An antibody Fv against a Psychrosphaera methyltransferase

The surface covered by this antibody lay on a class I SAM-dependent methyltransferase from Psychrosphaera. It ran from the enzyme's N-terminal helices, across an aromatic patch bordered by strands and loops, to a neighbouring site with an exposed tyrosine and proline.

Target sequence: MSDSWDDYADGWDDNKDVQKYAQLAFNSLIQKVNCKGLNVLDFGCGTGLLTEKLSTVCNQIVAIDPSVKMAEILSQKHLTNVKVVADYLTPESIQQHVELQQSFDLIVASSVCSFLPNYPKSLSLLTSLLAPNGHWVQWDWAAKNEGDFGLTKQSIEQALIISGLNKRALDVNFSMKAKEEVMDVYIAHGIKPA

Starting Fv: VH: QVQLVESGGGLVKPGGSLRLSCVSSGFISRRDSMSWVRQAPGGGLEWVANIELALDEKYYVDSVKGRFTSSRDNTKNSLFLQLNSLRAEDTGIYYCTRYGGSKNNWGQGTLVTVSS VL: DVVLTQSPLSLPVILGQPASISCRSSQSLSIPFFKDYLNWFQQRPGQSPRRLIYKTDNRASGVPERFSGSGSGTDFTLEISRVEAEDVGIYYCMQTFRYPYTFGQGTKVEIK

This is the structural model for those sequences.
Amino acid sequence: MSDSWDDYADGWDDNKDVQKYAQLAFNSLIQKVNCKGLNVLDFGCGTGLLTEKLSTVCNQIVAIDPSVKMAEILSQKHLTNVKVVADYLTPESIQQHVELQQSFDLIVASSVCSFLPNYPKSLSLLTSLLAPNGHWVQWDWAAKNEGDFGLTKQSIEQALIISGLNKRALDVNFSMKAKEEVMDVYIAHGIKPA
Amino acid sequence: QVQLVESGGGLVKPGGSLRLSCVSSGFISRRDSMSWVRQAPGGGLEWVANIELALDEKYYVDSVKGRFTSSRDNTKNSLFLQLNSLRAEDTGIYYCTRYGGSKNNWGQGTLVTVSS
Amino acid sequence: DVVLTQSPLSLPVILGQPASISCRSSQSLSIPFFKDYLNWFQQRPGQSPRRLIYKTDNRASGVPERFSGSGSGTDFTLEISRVEAEDVGIYYCMQTFRYPYTFGQGTKVEIK
């Protein structure tokens, strides 16, 4: 998909549905992972609605998003344990940003992976940034059929396998009204081997 | 303002090859994508290929997969489309276009004619 | 692949009158929380295409206010509120929702 997230930055935080999504994602995360003391990468953080919630329970957070305007909005929230990177995640950008030159205990991606041009390739790169026994957690709209927006369970399972992550869970996490229909959101939880 | 100029079109026999170039006169963000779009004589527009610049991801319409290859040269601010194993149905004007959110630019096109 | 079907394919118009072009998608172009990824292009005789509308209803820079877009999901419309002589040409809808990107067949607009 060709899109500029900058166009959505203004007013994003005021959208009640986006707020609800972030709260539901956070609630399910803290039930699956003890976040206290963890160093976290928030991949595709946007304006940081999930980042804000993580900042209250995690040690340090690196939040990355290619949208300069969304990253700026997050930076202006002045969260003391959050470092913001306005870039794509690539081998090159990892070398350019010291914040990315570490192993993370937890990587989260809230409604991001269905927008990636090559989801398995991106997940493999993200997995290289996980510490051994580190946690990967993603939330994505459930595609009912190939061709619908979102991700299928099969595509998520294949990406976890390609990336070398052990699947801990893959389930419908919650449902929300989106446009004119009720849509399911998958949660996928993977663990990097020791 | 960005201007795109295509070149490299011409007359070629079926099975032949051509290399199309697209040169940009200004800055193209890594956050943008570049596409090739073609138009058969008297016909509509057909998207042919795309490259996502930041991620170096390339996409092609099925009818050209394995025959056409997109590439770029950042030192010359240039995008290329290698056309191999050309067929009569590949005949048309080939446009280079840039898509970057609210920004969209098109070149003037370069004519490819595949005829025996 | 996403198929876009335009209607009508030929549209004779009267100067100063409104005109409307429909575009129907074989799949929904909607993404939760975002505008639909449907664009409109104009190609005047002998010229390269230029974008009129992006993301359903956003007018591109330099495009006259008489052009507007609307719709959602699978049904989209381009409207010209008062047709001018310079509006002659072929109009295409295009989706950038999913690869391969696809165009409609085009609507030829000409003055009666």

All structures and outcomes were computed predictions, with nothing measured at the bench. Residues are numbered sequentially along each chain, without an antibody numbering scheme. Each mutant was compared with the parent, meaning the best design up to that point.

The first mutant combined heavy-chain L55E with light-chain F34V/F97W. Heavy-chain L55 had rested on target Y88 and P117, light-chain F34 on target W5, Y8, W12 and F115, and light-chain F97 on target F149. It ranked higher than the starting design and became the parent. The glutamate kept the leucine's partners, the valine gave up F115 but retained a backbone hydrogen bond to target K179, and the tryptophan extended to target D148. Heavy-chain E57 also gained a hydrogen bond to target N118. A better fit in the aromatic patch may have helped, but no edit could be credited alone.

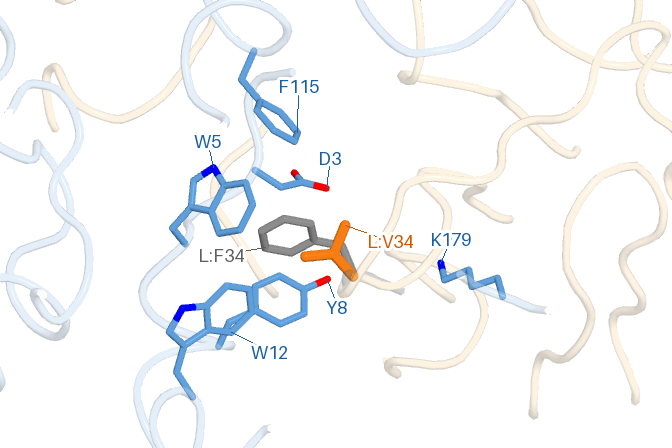
Light-chain F34V near target W5, Y8, W12 and F115, with the old side chain gray, the new one orange and target residues blue. Only one of the repeated predictions is pictured each time, with dashes for its possible hydrogen bonds; the description keeps to bonds found in a majority of the models.

Light-chain Y37L replaced a CDR-L1 tyrosine that lay against target M1 and D3. This mutant scored above the parent and took its place. Leucine touched the same residues, so the contacts did not explain the gain; a smaller side chain may have sat more easily beside the target's N-terminus.

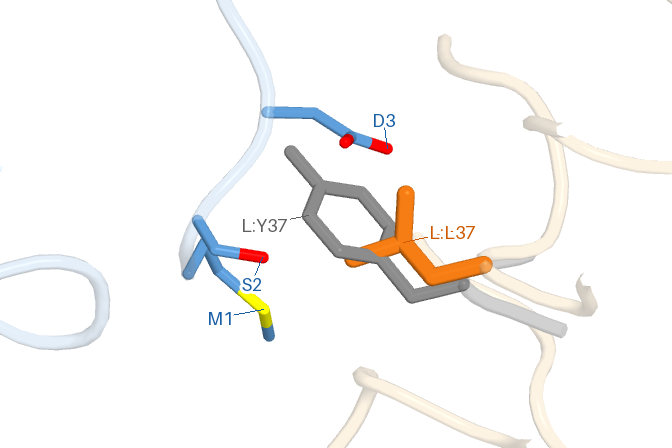
Light-chain Y37L beside target M1, S2 and D3.

Light-chain K35D reversed the charge of a residue whose backbone hydrogen-bonded to target Y8. The ranking was essentially unchanged, and the parent stayed. Aspartate added packing and further hydrogen bonding with Y8, while light-chain K55 lost its bond to the backbone of target S4. These changes may have cancelled.

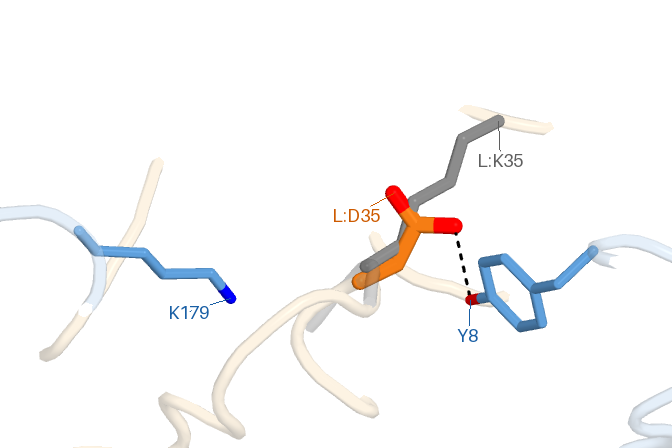
Light-chain K35D with target Y8 and K179.

In CDR-L3, light-chain Y101T shortened a tyrosine that only grazed target M1 and S2. The mutant ranked far lower. Threonine made no lasting contact, and light-chain I31 lost its backbone hydrogen bond to target K179. The ring had perhaps supported the surrounding loops, a role that its slight contact with the target would not reveal.

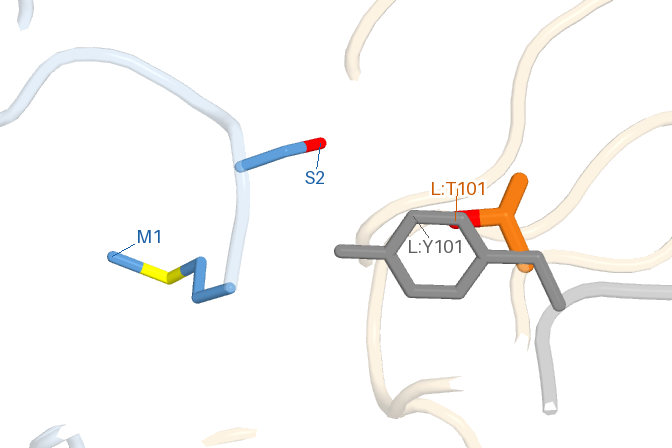
Light-chain Y101T near target M1 and S2.

Heavy-chain Y99Q was paired with light-chain L37A/Y54A. The heavy-chain tyrosine had brushed target S2, the leucine had lain on target M1 and D3, and the light-chain framework tyrosine had brushed target D7. The mutant scored about level with the parent and was not retained. Glutamine still skimmed S2, while neither alanine held a contact, suggesting that these side chains contributed little to predicted binding.

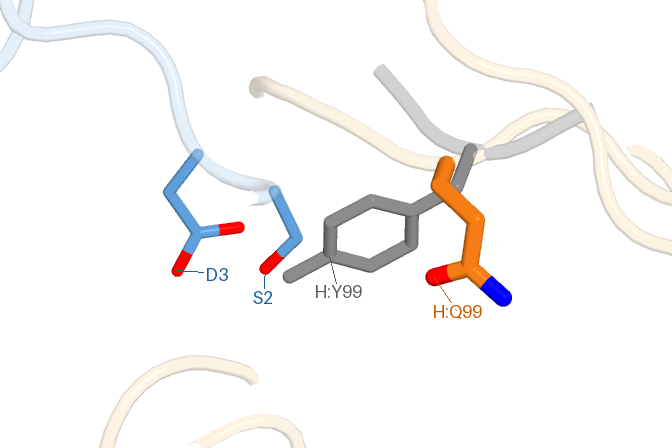
Heavy-chain Y99Q near target S2 and D3.

Heavy-chain R30Y altered a CDR-H1 arginine that formed a salt bridge with target D87. Its rank hardly moved, so the parent remained. Tyrosine hydrogen-bonded to D87 and leaned on target Y88, apparently an even exchange for the charge pair.

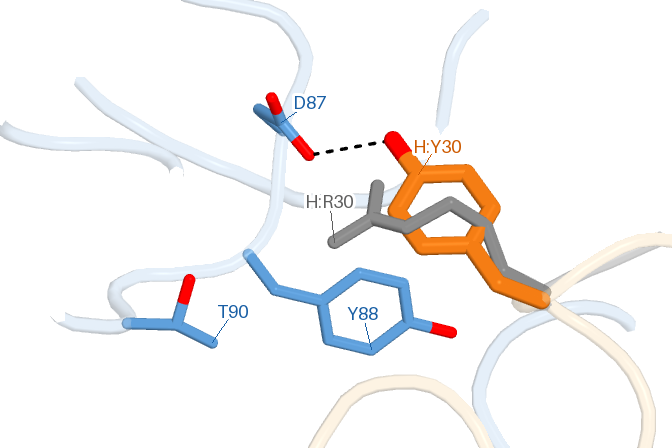
Heavy-chain R30Y with target D87, Y88 and T90.

Light-chain P32I changed a CDR-L1 proline nestled among target W141, F149, A178 and M183. This mutant scored below the parent. Isoleucine reached the same partners, but light-chain V34 lost its backbone hydrogen bond to target K179. Proline restricts backbone rotation, and it probably held the loop in a shape that hydrophobicity alone could not maintain.

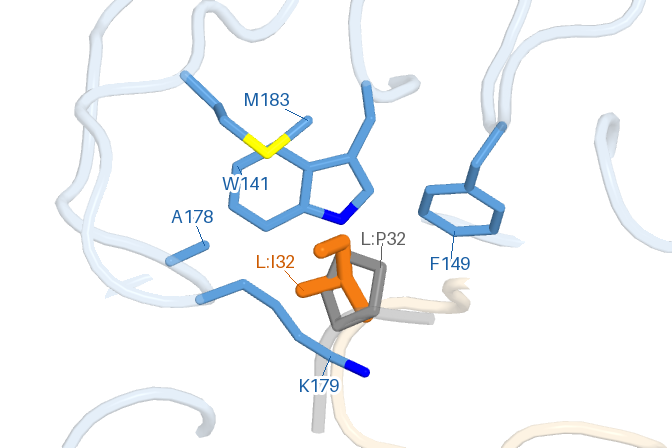
Light-chain P32I among target W141, F149, A178 and M183.

Another mutant joined heavy-chain E52Y/E55F to light-chain S30R/I31F. In the heavy chain, E52 had grazed target S2 and P117, and E55 had rested on target Y88 and P117. In the light chain, S30 had skimmed target F149 and K179, while I31 packed against target F115 and F149 and bonded to K179 through its backbone. The result ranked far below the parent, and the Fv could not be placed reliably on the target. Every replacement was larger, making crowding plausible, though its source could not be located.

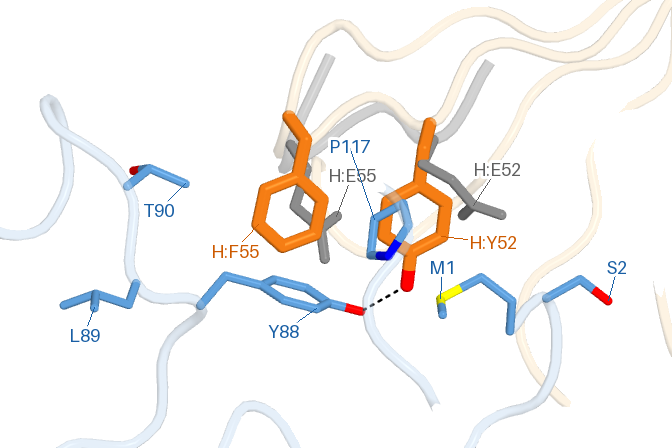
Heavy-chain E55F and E52Y near target S2, Y88 and P117.

Light-chain F33L/K55H/R98Y involved all three light-chain CDRs. F33 had contacted target W12, D17, V18, Y21 and W141. K55 had formed a salt bridge with target D7 and touched D3, S4 and Y8, and R98 had hydrogen-bonded to the backbone of target E146, G147 and D148. The mutant ranked lower. Leucine kept only D17 and V18, histidine touched D3 and D7 without the salt bridge, and tyrosine shifted to D148 and F149. Lost aromatic packing or lost positive charge could each have been responsible.

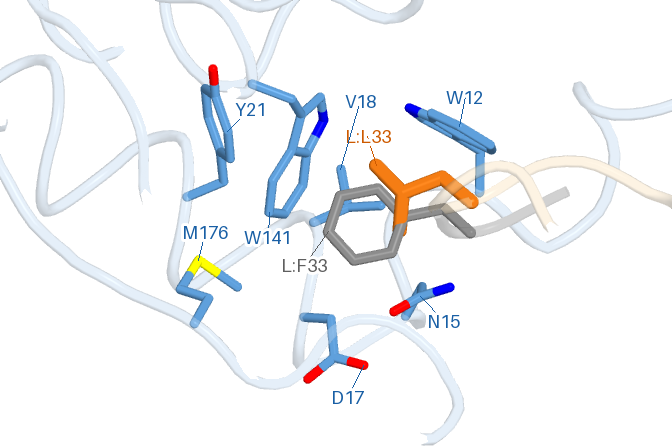
Light-chain F33L with target W12, D17, V18, Y21 and W141.

Heavy-chain R30Y/Y59N/Y99I was combined with light-chain K35D. Heavy-chain R30 had paired with target D87, heavy-chain Y59 had packed and hydrogen-bonded at target P117, and heavy-chain Y99 had brushed target S2. The light-chain lysine had bonded through its backbone to target Y8. This combination scored above the parent and succeeded it. The new tyrosine engaged D87 and Y88 and the aspartate engaged Y8, as before, while the asparagine and isoleucine made no persistent contact. Since R30Y and K35D had each been neutral alone, the gain presumably came from the other edits or from the combination; the contacts did not settle which.

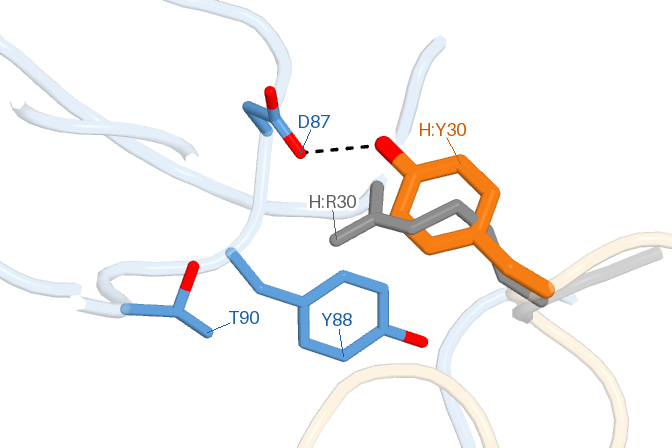
Heavy-chain R30Y beside target D87, Y88 and T90.

Heavy-chain E57T came with light-chain F33W/D35R/R98E. The glutamate had touched target P117, hydrogen-bonded to N118 and formed a salt bridge with K121. Light-chain F33 had filled the patch around target W12, Y21 and W141, light-chain D35 had engaged target Y8, and light-chain R98 had held the target backbone from E146 to D148. The mutant scored far below the parent, with no dependable binding mode predicted. Removing a salt bridge, enlarging a well-enclosed ring and bringing negative charge to an acidic loop were all possible causes.

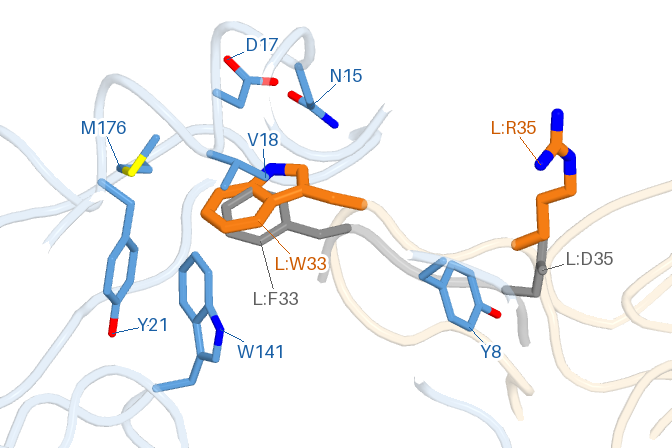
Light-chain F33W and D35R near target Y8, V18, Y21 and W141.

Light-chain P32R/D36E/L37N/R98Q changed the proline beside target W141 and F149, an aspartate paired with target K179, the leucine on target M1 and the arginine along target E146 to D148. It ranked far lower, and its position on the target was uncertain. Arginine seemed poorly suited to the proline's hydrophobic pocket, but the other edits could have shared the blame.

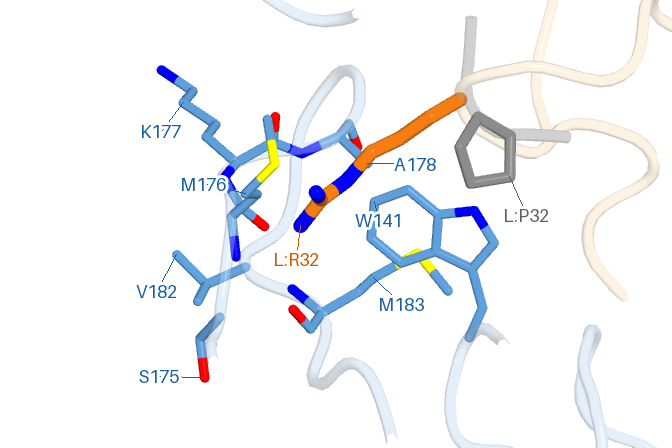
Light-chain P32R, overlaid on the parent's pose, near target W141, M176, A178 and M183.

Light-chain P32L replaced only the proline that sat among target W141, F149, A178 and M183. The mutant fell far below the parent in rank. Leucine left F149 and M183 for target D17 and M176, and light-chain I31 and V34 both lost their backbone hydrogen bonds to target K179. As with isoleucine, a larger, less constrained residue appeared to disturb the loop.

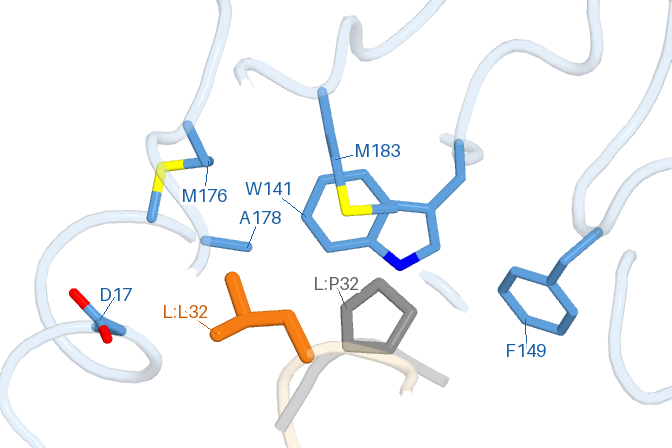
Light-chain P32L with target D17, W141, F149, M176, A178 and M183.

Heavy-chain R31Q/K103R was combined with light-chain I31L/Y54V. Heavy-chain R31 had hydrogen-bonded to the backbone of target P66 and A86 and lain on Y88, whereas heavy-chain K103 had no stable contact. Light-chain I31 had touched target F115, F149 and K179, and light-chain Y54 had grazed target D7. This mutant scored far below the parent. Glutamine retained only Y88, the leucine kept the isoleucine's contacts, and the new arginine and valine held none. Light-chain R98 also lost its bonds to target E146 and D148. The missing backbone bonds were a likely cause, although no edit was isolated.

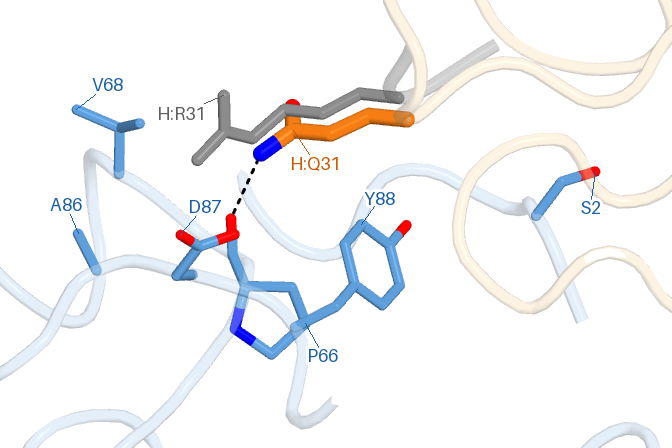
Heavy-chain R31Q near target P66, A86 and Y88.

Heavy-chain A54V enlarged a CDR-H2 alanine lying against target Y88. The mutant ranked far lower. Valine still touched Y88, but neighbouring heavy-chain E55 no longer did, and light-chain R98 lost its bond to target E146. The branched side chain probably wedged apart a closely fitting part of the interface.

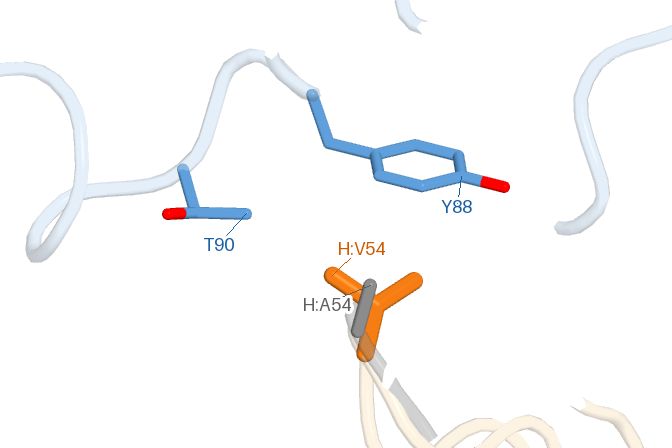
Heavy-chain A54V beside target Y88 and T90.

The best design overall carried heavy-chain R30Y/L55E/Y59N/Y99I and light-chain F34V/K35D/Y37L/F97W. It ranked far higher than the starting Fv, and its interface was predicted with confidence.

Final Fv: VH: QVQLVESGGGLVKPGGSLRLSCVSSGFISYRDSMSWVRQAPGGGLEWVANIELAEDEKNYVDSVKGRFTSSRDNTKNSLFLQLNSLRAEDTGIYYCTRIGGSKNNWGQGTLVTVSS VL: DVVLTQSPLSLPVILGQPASISCRSSQSLSIPFVDDLLNWFQQRPGQSPRRLIYKTDNRASGVPERFSGSGSGTDFTLEISRVEAEDVGIYYCMQTWRYPYTFGQGTKVEIK

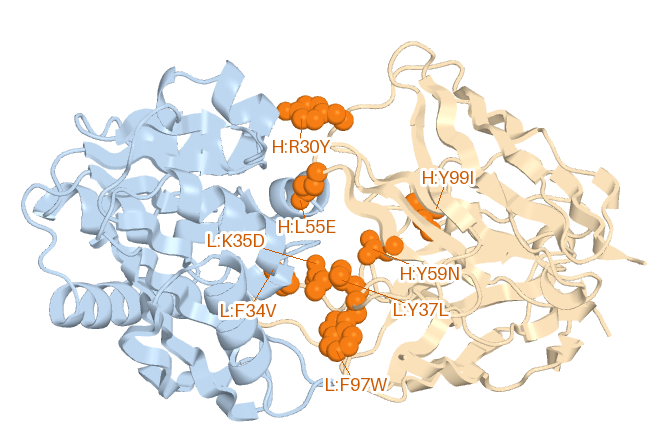
The whole final complex, with the target pale blue, the binder pale orange and side chains that differ from the start shown as orange spheres.

The predictions favored a well-shaped, hydrophobic CDR-L1 in the target's aromatic patch. Light-chain I31 lay on target F115 and F149, light-chain P32 and F33 met target W141 and its neighbours, and light-chain V34 covered target W5, Y8 and W12. Backbone hydrogen bonds tied this loop to target K179. Proline was clearly preferred at light-chain 32, as was leucine over tyrosine at light-chain 37 and tyrosine over threonine at light-chain 101. Against target Y88, heavy-chain 54 favored a small alanine, while heavy-chain 30 accepted arginine or tyrosine.

Around that core, the best design kept salt bridges from heavy-chain E57 to target K121, light-chain D36 to target K179 and light-chain K55 to target D7, with heavy-chain R31 and light-chain R98 bonding to the target's backbone. These residues were changed only in groups, so their individual worth remained uncertain. The predictions argued against adding bulk at tight contacts, replacing the loop's proline, and assuming that a residue with little target contact was free to change.